# Mutating a minibinder against a Serratia toxin

The surface this minibinder covers on a Serratia toxin spans helices and neighbouring strands, mixing aromatic side chains, charged groups and exposed backbone. The 78-residue binder meets it with two helices and the loop between them.

Target sequence: MKQTEMPAFRLTPQAQQDLLAIRHFTIEHWGQAQSRRYLEQLREVMQHLADMPEAGKAHFHDLGEEIRSFPYASHRIYYRSRPAGITVLAILHQAMVPHRHLEQQL

Starting binder: MSKLTKRDLRLALRLVEDQARDPHDPDAPPSRKAATFREAQEGFFGEEDRPRLDRLVELISAGDADGAMRELRAMIAA

Structure prediction before any mutation:
Amino acid sequence: MKQTEMPAFRLTPQAQQDLLAIRHFTIEHWGQAQSRRYLEQLREVMQHLADMPEAGKAHFHDLGEEIRSFPYASHRIYYRSRPAGITVLAILHQAMVPHRHLEQQL
Amino acid sequence: MSKLTKRDLRLALRLVEDQARDPHDPDAPPSRKAATFREAQEGFFGEEDRPRLDRLVELISAGDADGAMRELRAMIAA
């Protein structure tokens, strides 16, 4: 009850840029309507993670602090918990090495 | 949080749909899509629902995305 009162996700500047890049790519390949649907689904997944932060896989040793990841289609959402939800650190293609992107936010 | 909800099932359905048409990884084999689906969904399918998760993963791994979507739609409708 209290944990769900104001659960929210927040995006770092890097995560915002990642979403913009995904938007541009999907508009070019799917057109605007399907791009909007994909971004809406990504937002829904991020809200779901805000409601249930434990859903993702923990990465203590690989990333230097407790960061979790959760896959969606060909992307992986990297985030950490906060008192009332999550902070989304990056949204990367699954083949990318997250170490470089996440170090700048630690 | 092992209780499977209709919200969880709708997210699962959308994942199957989006993976089937994803331009970011057009060469992804069905086995990789199945592994991604299992990782994303296993936290929401509790022990009593594990056979359903296993069947969905099997369908996706076989390349039968339409079959997986039918199963998920049936679960949502129940």

All structures and binding effects here are computed, not measured. Each step tests one mutation on the working design, the best binder so far.

## Step 1: G43N

With G43N, the binder's predicted affinity for the target rises. Gly43, in binder helix 2, has no steady partner, whereas asparagine rests against target Ala55 and hydrogen-bonds to its backbone. That added anchor probably explains the gain, and G43N joins the working design.

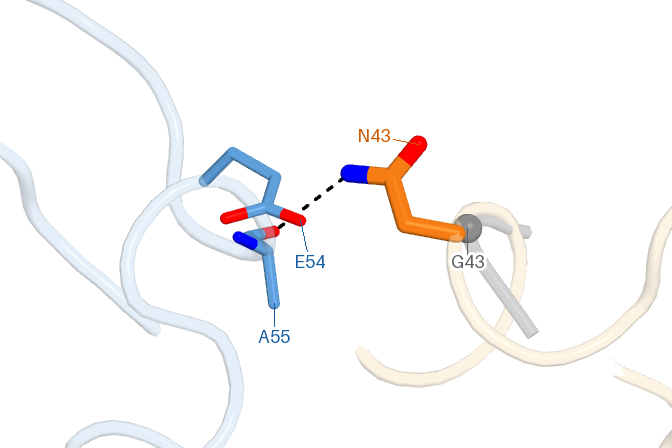
G43N beside target Glu54 and Ala55, with the old side chain in gray, the new in orange and target residues in blue. Here and below, any dashes link polar atoms that lie close in one sampled model; the description keeps to bonds found in a majority of the models.

## Step 2: E39R

The binder with E39R is predicted to be a far weaker hit than the working design. Glu39 in binder helix 2 lies against target Pro71 and forms a salt bridge with target Arg76. Arginine reverses the charge, probably repelling that partner, and no reliable binding arrangement emerges. Glu39 stays.

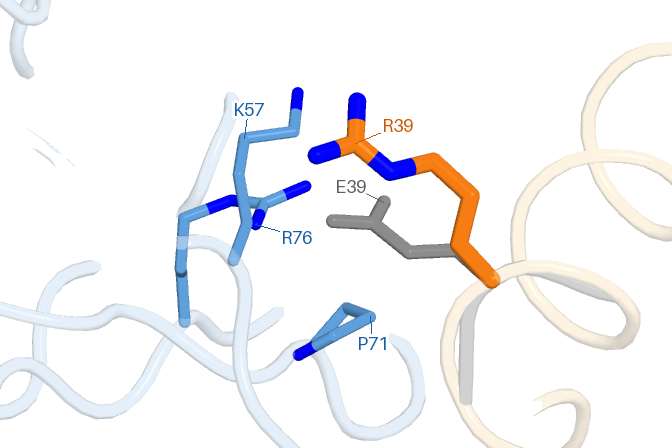
E39R overlaid on the earlier pose, near target Lys57, Pro71 and Arg76.

## Step 3: H24P

Introducing H24P sharply lowers predicted affinity. His24, in the binder's loop, nestles against target Phe25 and His93. The variant cannot be placed with confidence, perhaps because proline removes the imidazole ring and restricts the loop's backbone. His24 is kept.

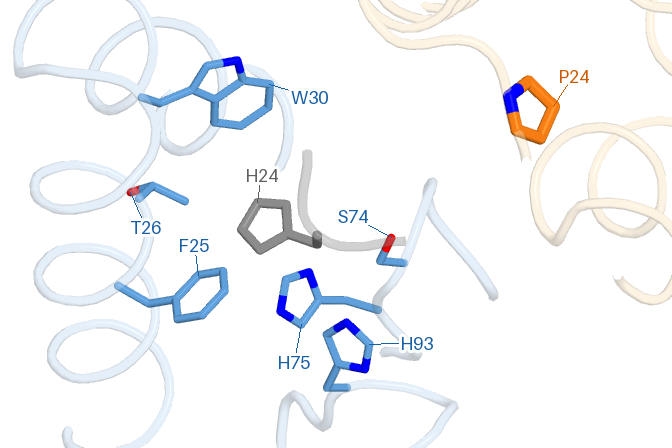
H24P overlaid on the earlier pose, near target Phe25, His75 and His93.

## Step 4: E39M

With E39M, predicted affinity falls steeply. Methionine cannot replace the salt bridge to target Arg76, and the variant's position is uncertain. Since a neutral residue also fares badly, the negative charge itself seems to matter. The binder keeps Glu39.

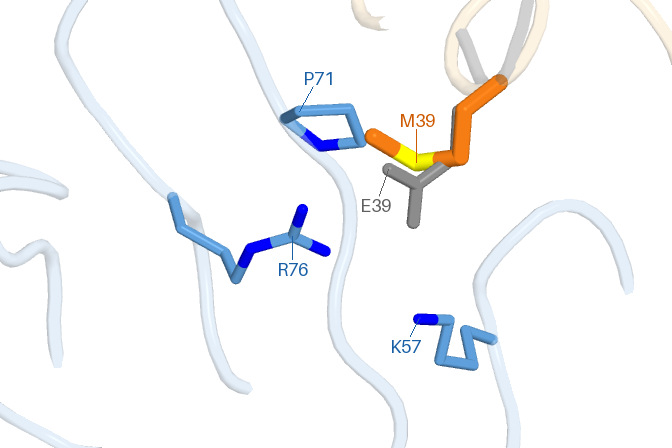
E39M overlaid on the earlier pose, near target Lys57, Pro71 and Arg76.

## Step 5: D22T

The D22T binder is a much weaker predicted hit. Asp22 in the binder's loop hydrogen-bonds to target Ser74, while the variant yields no dependable complex. Threonine is uncharged and branches close to the backbone, either of which might unsettle the loop. Asp22 remains.

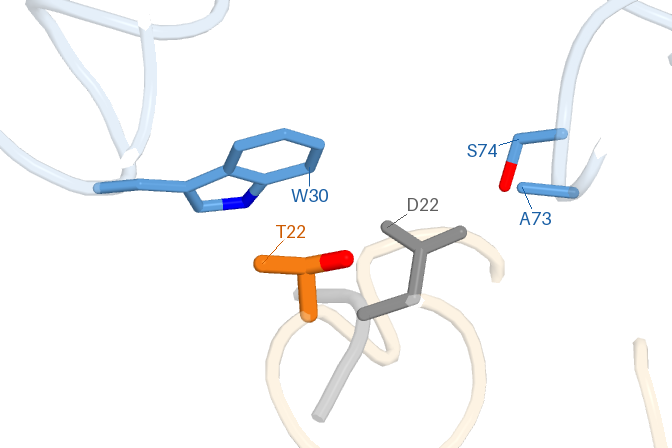
D22T beside target Trp30, Ala73 and Ser74.

## Step 6: D18Y

Introducing D18Y greatly lowers computed affinity. Asp18 in binder helix 1 pairs with target Arg37, sits against target Tyr38 and Tyr72, and hydrogen-bonds to the latter. The variant has no trustworthy placement, suggesting that a bulky neutral ring cannot stand in for the compact carboxylate. Asp18 stays.

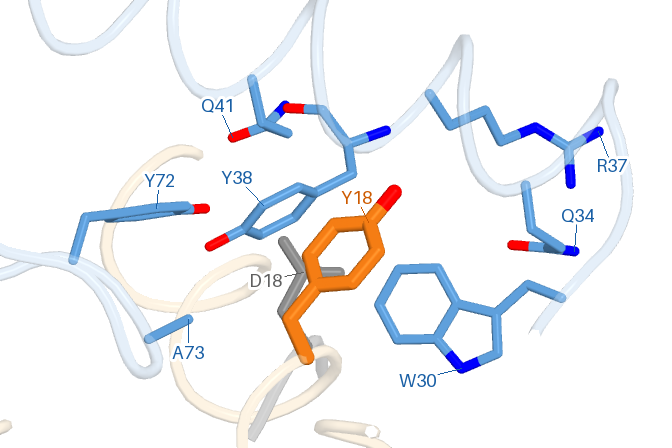
D18Y among target Arg37, Tyr38 and Tyr72.

## Step 7: E17P

With E17P, predicted affinity drops sharply. Binder Glu17 forms a salt bridge with target Arg37, whereas the variant's binding mode is unresolved. Proline removes the charge and, lacking a backbone amide hydrogen, probably disrupts helix 1; these effects cannot be separated here. Glu17 is retained.

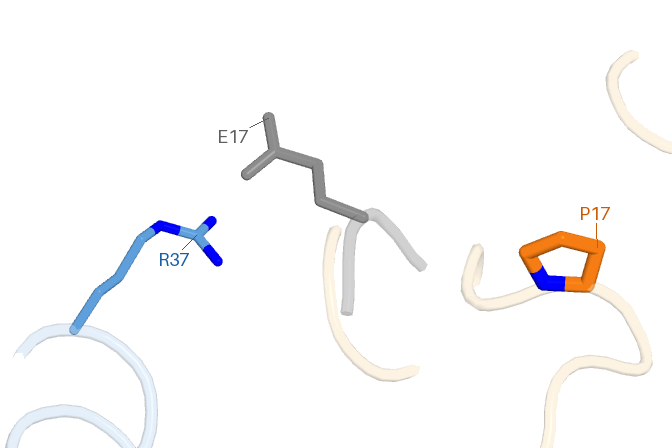
E17P overlaid on the earlier pose, near target Arg37.

## Step 8: F44H

The binder with F44H is a weaker predicted hit. Phe44 in binder helix 2 presses against target His48, Met52, Ala55 and Phe70. Histidine keeps only His48, adding a hydrogen bond to it. Binder Arg7 and Asp8 also lose their contacts with that residue, and Arg7 its salt bridge to target Asp51. This largely nonpolar patch seems to prefer a hydrophobic ring, and Phe44 stays.

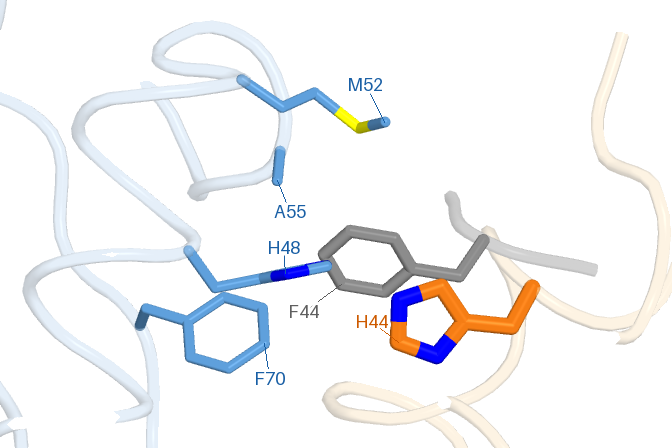
F44H among target His48, Met52, Ala55 and Phe70.

## Step 9: L15Q

Introducing L15Q raises predicted affinity. Leu15 in binder helix 1 touches target Tyr72 and Ala73. Glutamine still lies against Tyr72 and adds hydrogen bonds to the target backbone at Pro71 and Ala73. Its amide likely helps by satisfying polar groups that leucine can only cover. L15Q is carried forward.

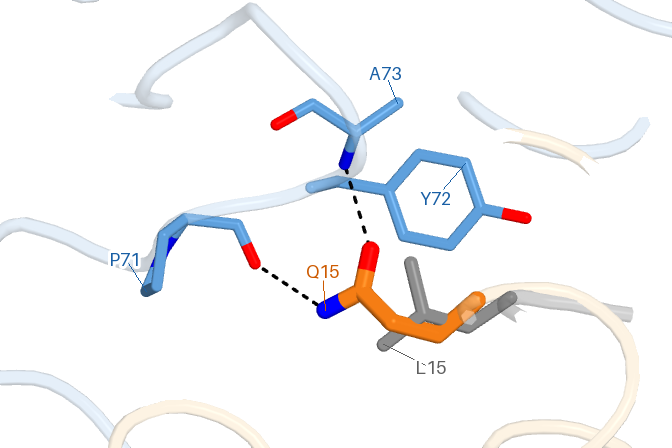
L15Q beside target Pro71, Tyr72 and Ala73.

## Step 10: R32Y

With R32Y, predicted affinity stays about where it was. Arg32 in binder helix 2 has no lasting contact. Tyrosine reaches the target, hydrogen-bonding to Gln94 and the Ala95 backbone and resting on Pro98. Binder Leu11 also gains target Tyr72, but binder His24 loses its contact with target His75 and its backbone hydrogen bond with target His93. Gains and losses may cancel, and R32Y is not adopted.

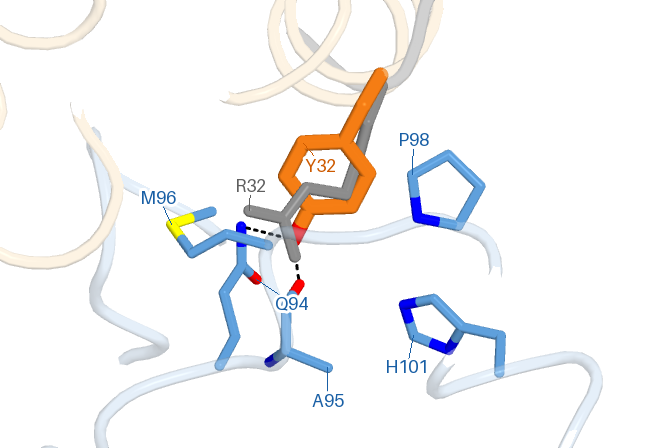
R32Y beside target Gln94, Ala95 and Pro98.

## Step 11: R14W

The R14W binder is predicted to be a far weaker hit. From binder helix 1, Arg14 touches target Gln41, pairs with target Glu44 and makes a backbone hydrogen bond with target Tyr72. No convincing complex emerges with tryptophan, which is uncharged and may be too bulky here. Arg14 stays.

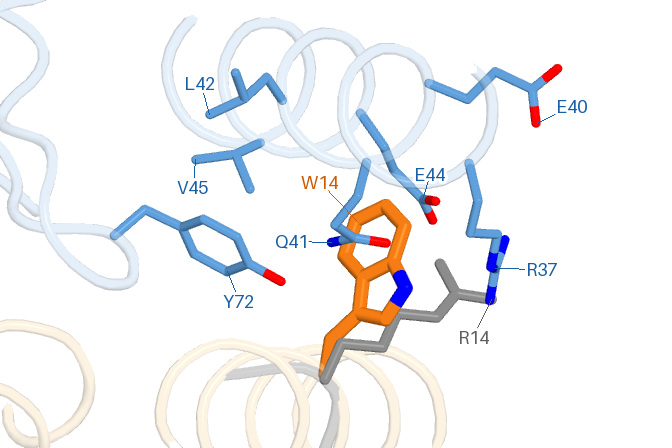
R14W overlaid on the earlier pose, near target Gln41, Glu44 and Tyr72.

## Step 12: E39R

Introducing E39R into the current working design again lowers predicted affinity greatly. Binder Glu39 now bridges to target Lys57 as well as Arg76, and the variant once more lacks a reliable placement. Repulsion from this positive patch is the likely cause. Glu39 remains.

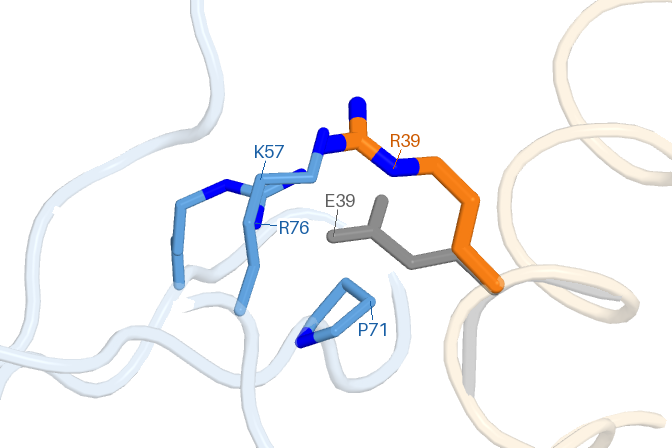
E39R overlaid on the earlier pose, beside target Lys57, Pro71 and Arg76.

## Step 13: A40T

With A40T, modelled affinity falls steeply. Ala40 in binder helix 2 fits against target Phe70 and Pro71. Threonine keeps Phe70 and hydrogen-bonds to the Pro71 backbone, while binder Thr36 gains target Ala73. However, binder Asp8, Asp22 and His24 lose hydrogen bonds with target His48, Ser74 and His93, respectively. The extra bulk may shift the whole binder, and Ala40 is kept.

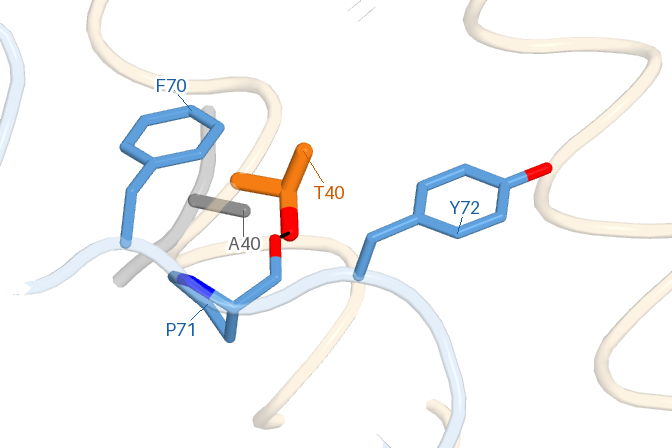
A40T beside target Phe70, Pro71 and Tyr72.

## Step 14: D18M

The binder with D18M is a much weaker predicted hit. Methionine touches target Tyr38 and Gln41 but gives up aspartate's packing and hydrogen bond with target Tyr72, which also loses its backbone hydrogen bond with binder Arg14. Together with D18Y, this suggests a need for a small, charged hydrogen-bond acceptor. Asp18 stays.

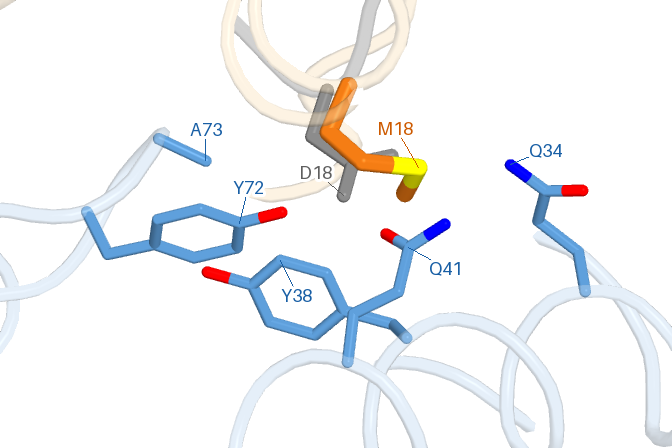
D18M among target Tyr38, Gln41 and Tyr72.

## Step 15: Q41M

Introducing Q41M raises predicted affinity. Neither glutamine nor methionine at this position in binder helix 2 touches the target steadily. Elsewhere, binder Leu11 gains target Tyr72 and binder Gln19 loses target Ala73. The contacts do not clearly explain the improvement. Q41M enters the working design.

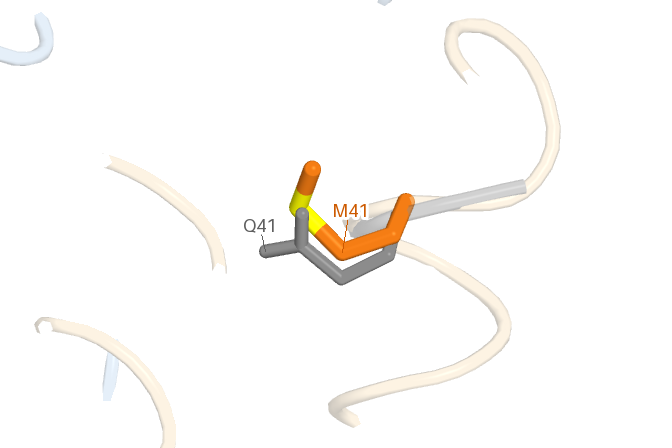
Q41M, with no target residue close enough to be drawn.

## Step 16: D22E

With D22E, predicted affinity is essentially unchanged. Binder Asp22 now only grazes target Trp30, while the longer glutamate reaches target Ser74 and hydrogen-bonds to it. Set beside D22T, this suggests that an acidic residue in the loop matters more than that particular bond. The working design keeps Asp22.

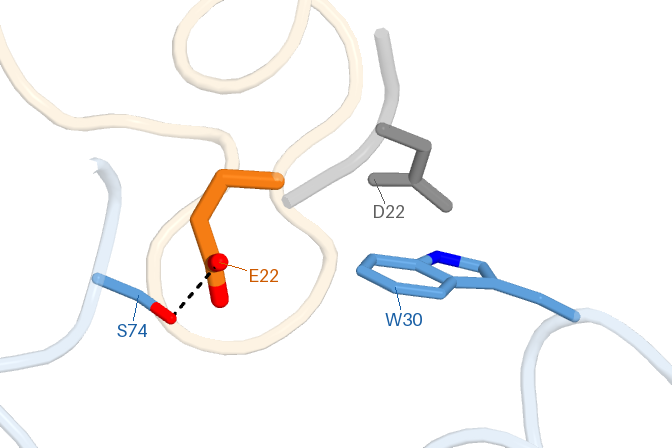
D22E beside target Trp30 and Ser74.

## Step 17: D8H

The D8H binder is a weaker predicted hit. Asp8 in binder helix 1 hydrogen-bonds to target His48, which the new histidine merely brushes. His48 gains a hydrogen bond with binder Arg7 but loses contact with binder Phe44. The exchange appears unfavorable, and Asp8 stays.

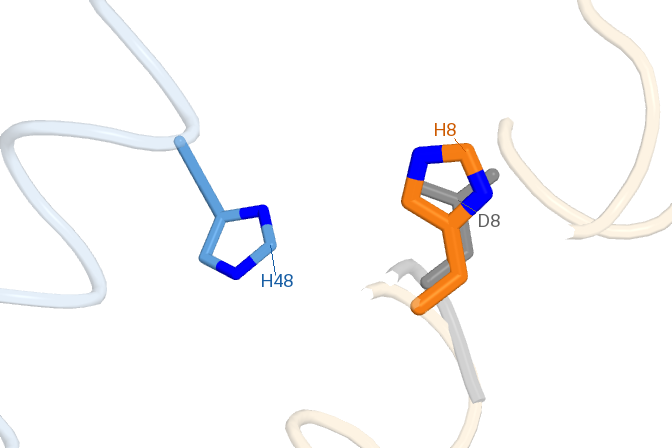
D8H beside target His48.

## Step 18: Q15I

Introducing Q15I sharply lowers predicted affinity. Isoleucine still touches target Tyr72 but cannot make glutamine's hydrogen bonds to the target backbone at Pro71 and Ala73. Both leucine and isoleucine trail glutamine, which points to those bonds as its advantage. The binder keeps Gln15.

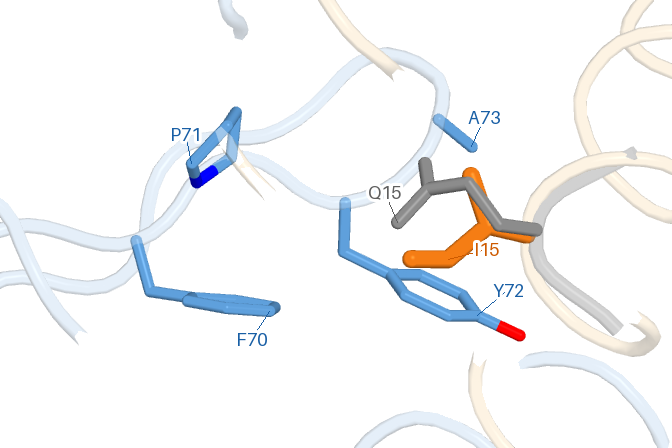
Q15I beside target Pro71, Tyr72 and Ala73.

## Step 19: D8E

With D8E, predicted affinity falls. Glutamate lies against target His48 without aspartate's hydrogen bond, and binder Arg7 bonds to that histidine instead. Because the charge is preserved, the longer side chain probably spoils the geometry. Asp8 is retained.

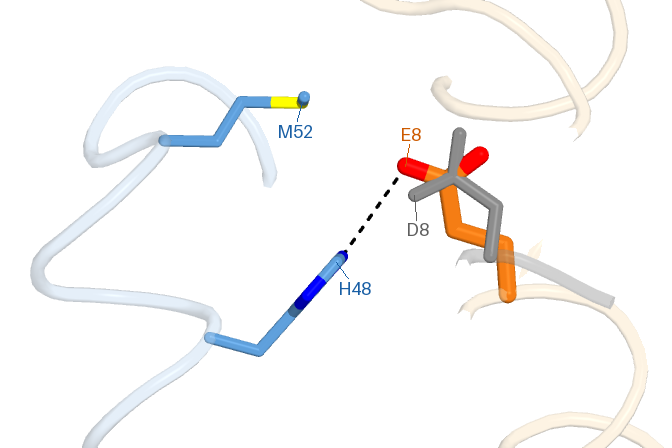
D8E beside target His48 and Met52.

## The resulting design: L15Q/Q41M/G43N

The best design overall carries L15Q/Q41M/G43N. It is predicted to bind far better than the starting binder, and its interface is modelled with confidence.

Final binder: MSKLTKRDLRLALRQVEDQARDPHDPDAPPSRKAATFREAMENFFGEEDRPRLDRLVELISAGDADGAMRELRAMIAA

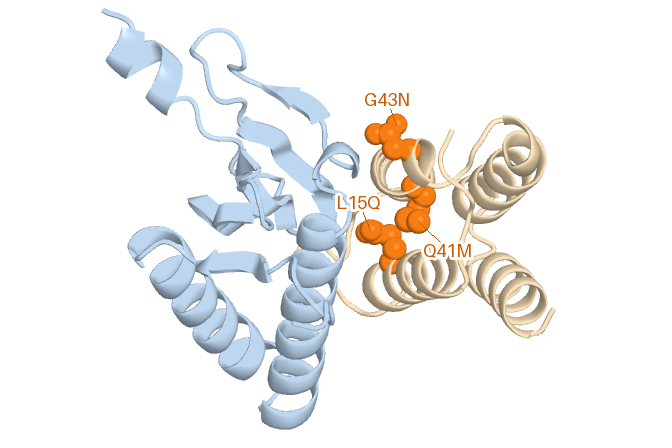
The whole final complex, with the target in pale blue, the binder in pale orange and the L15Q/Q41M/G43N side chains as orange spheres.

## What this target wants from a binder

The predictions favor amide side chains that reach exposed target backbone: binder Gln15 for target Pro71 and Ala73, and binder Asn43 for target Ala55. Along helix 1, they favor short acidic residues at positions 8 and 18, bonded to target His48 and Tyr72, and arginine at 14, opposite target Glu44. Binder Arg7 and Leu11 also line this interface, though neither is varied here.

On helix 2, the predicted preferences are glutamate at 39 for target Lys57 and Arg76, a small alanine at 40, and a hydrophobic ring at 44 against target Met52 and Phe70. Methionine is favored at binder position 41 for unclear reasons. The loop does best with histidine at 24 and either acidic residue at 22.

The predictions argue against removing or reversing the charge at binder position 39, adding bulk at 14, 18 or 40, placing a nonpolar residue at 15, and putting proline at 17 or 24. They also favor judging each new hydrogen bond against the whole interface, since a local gain can come with losses elsewhere.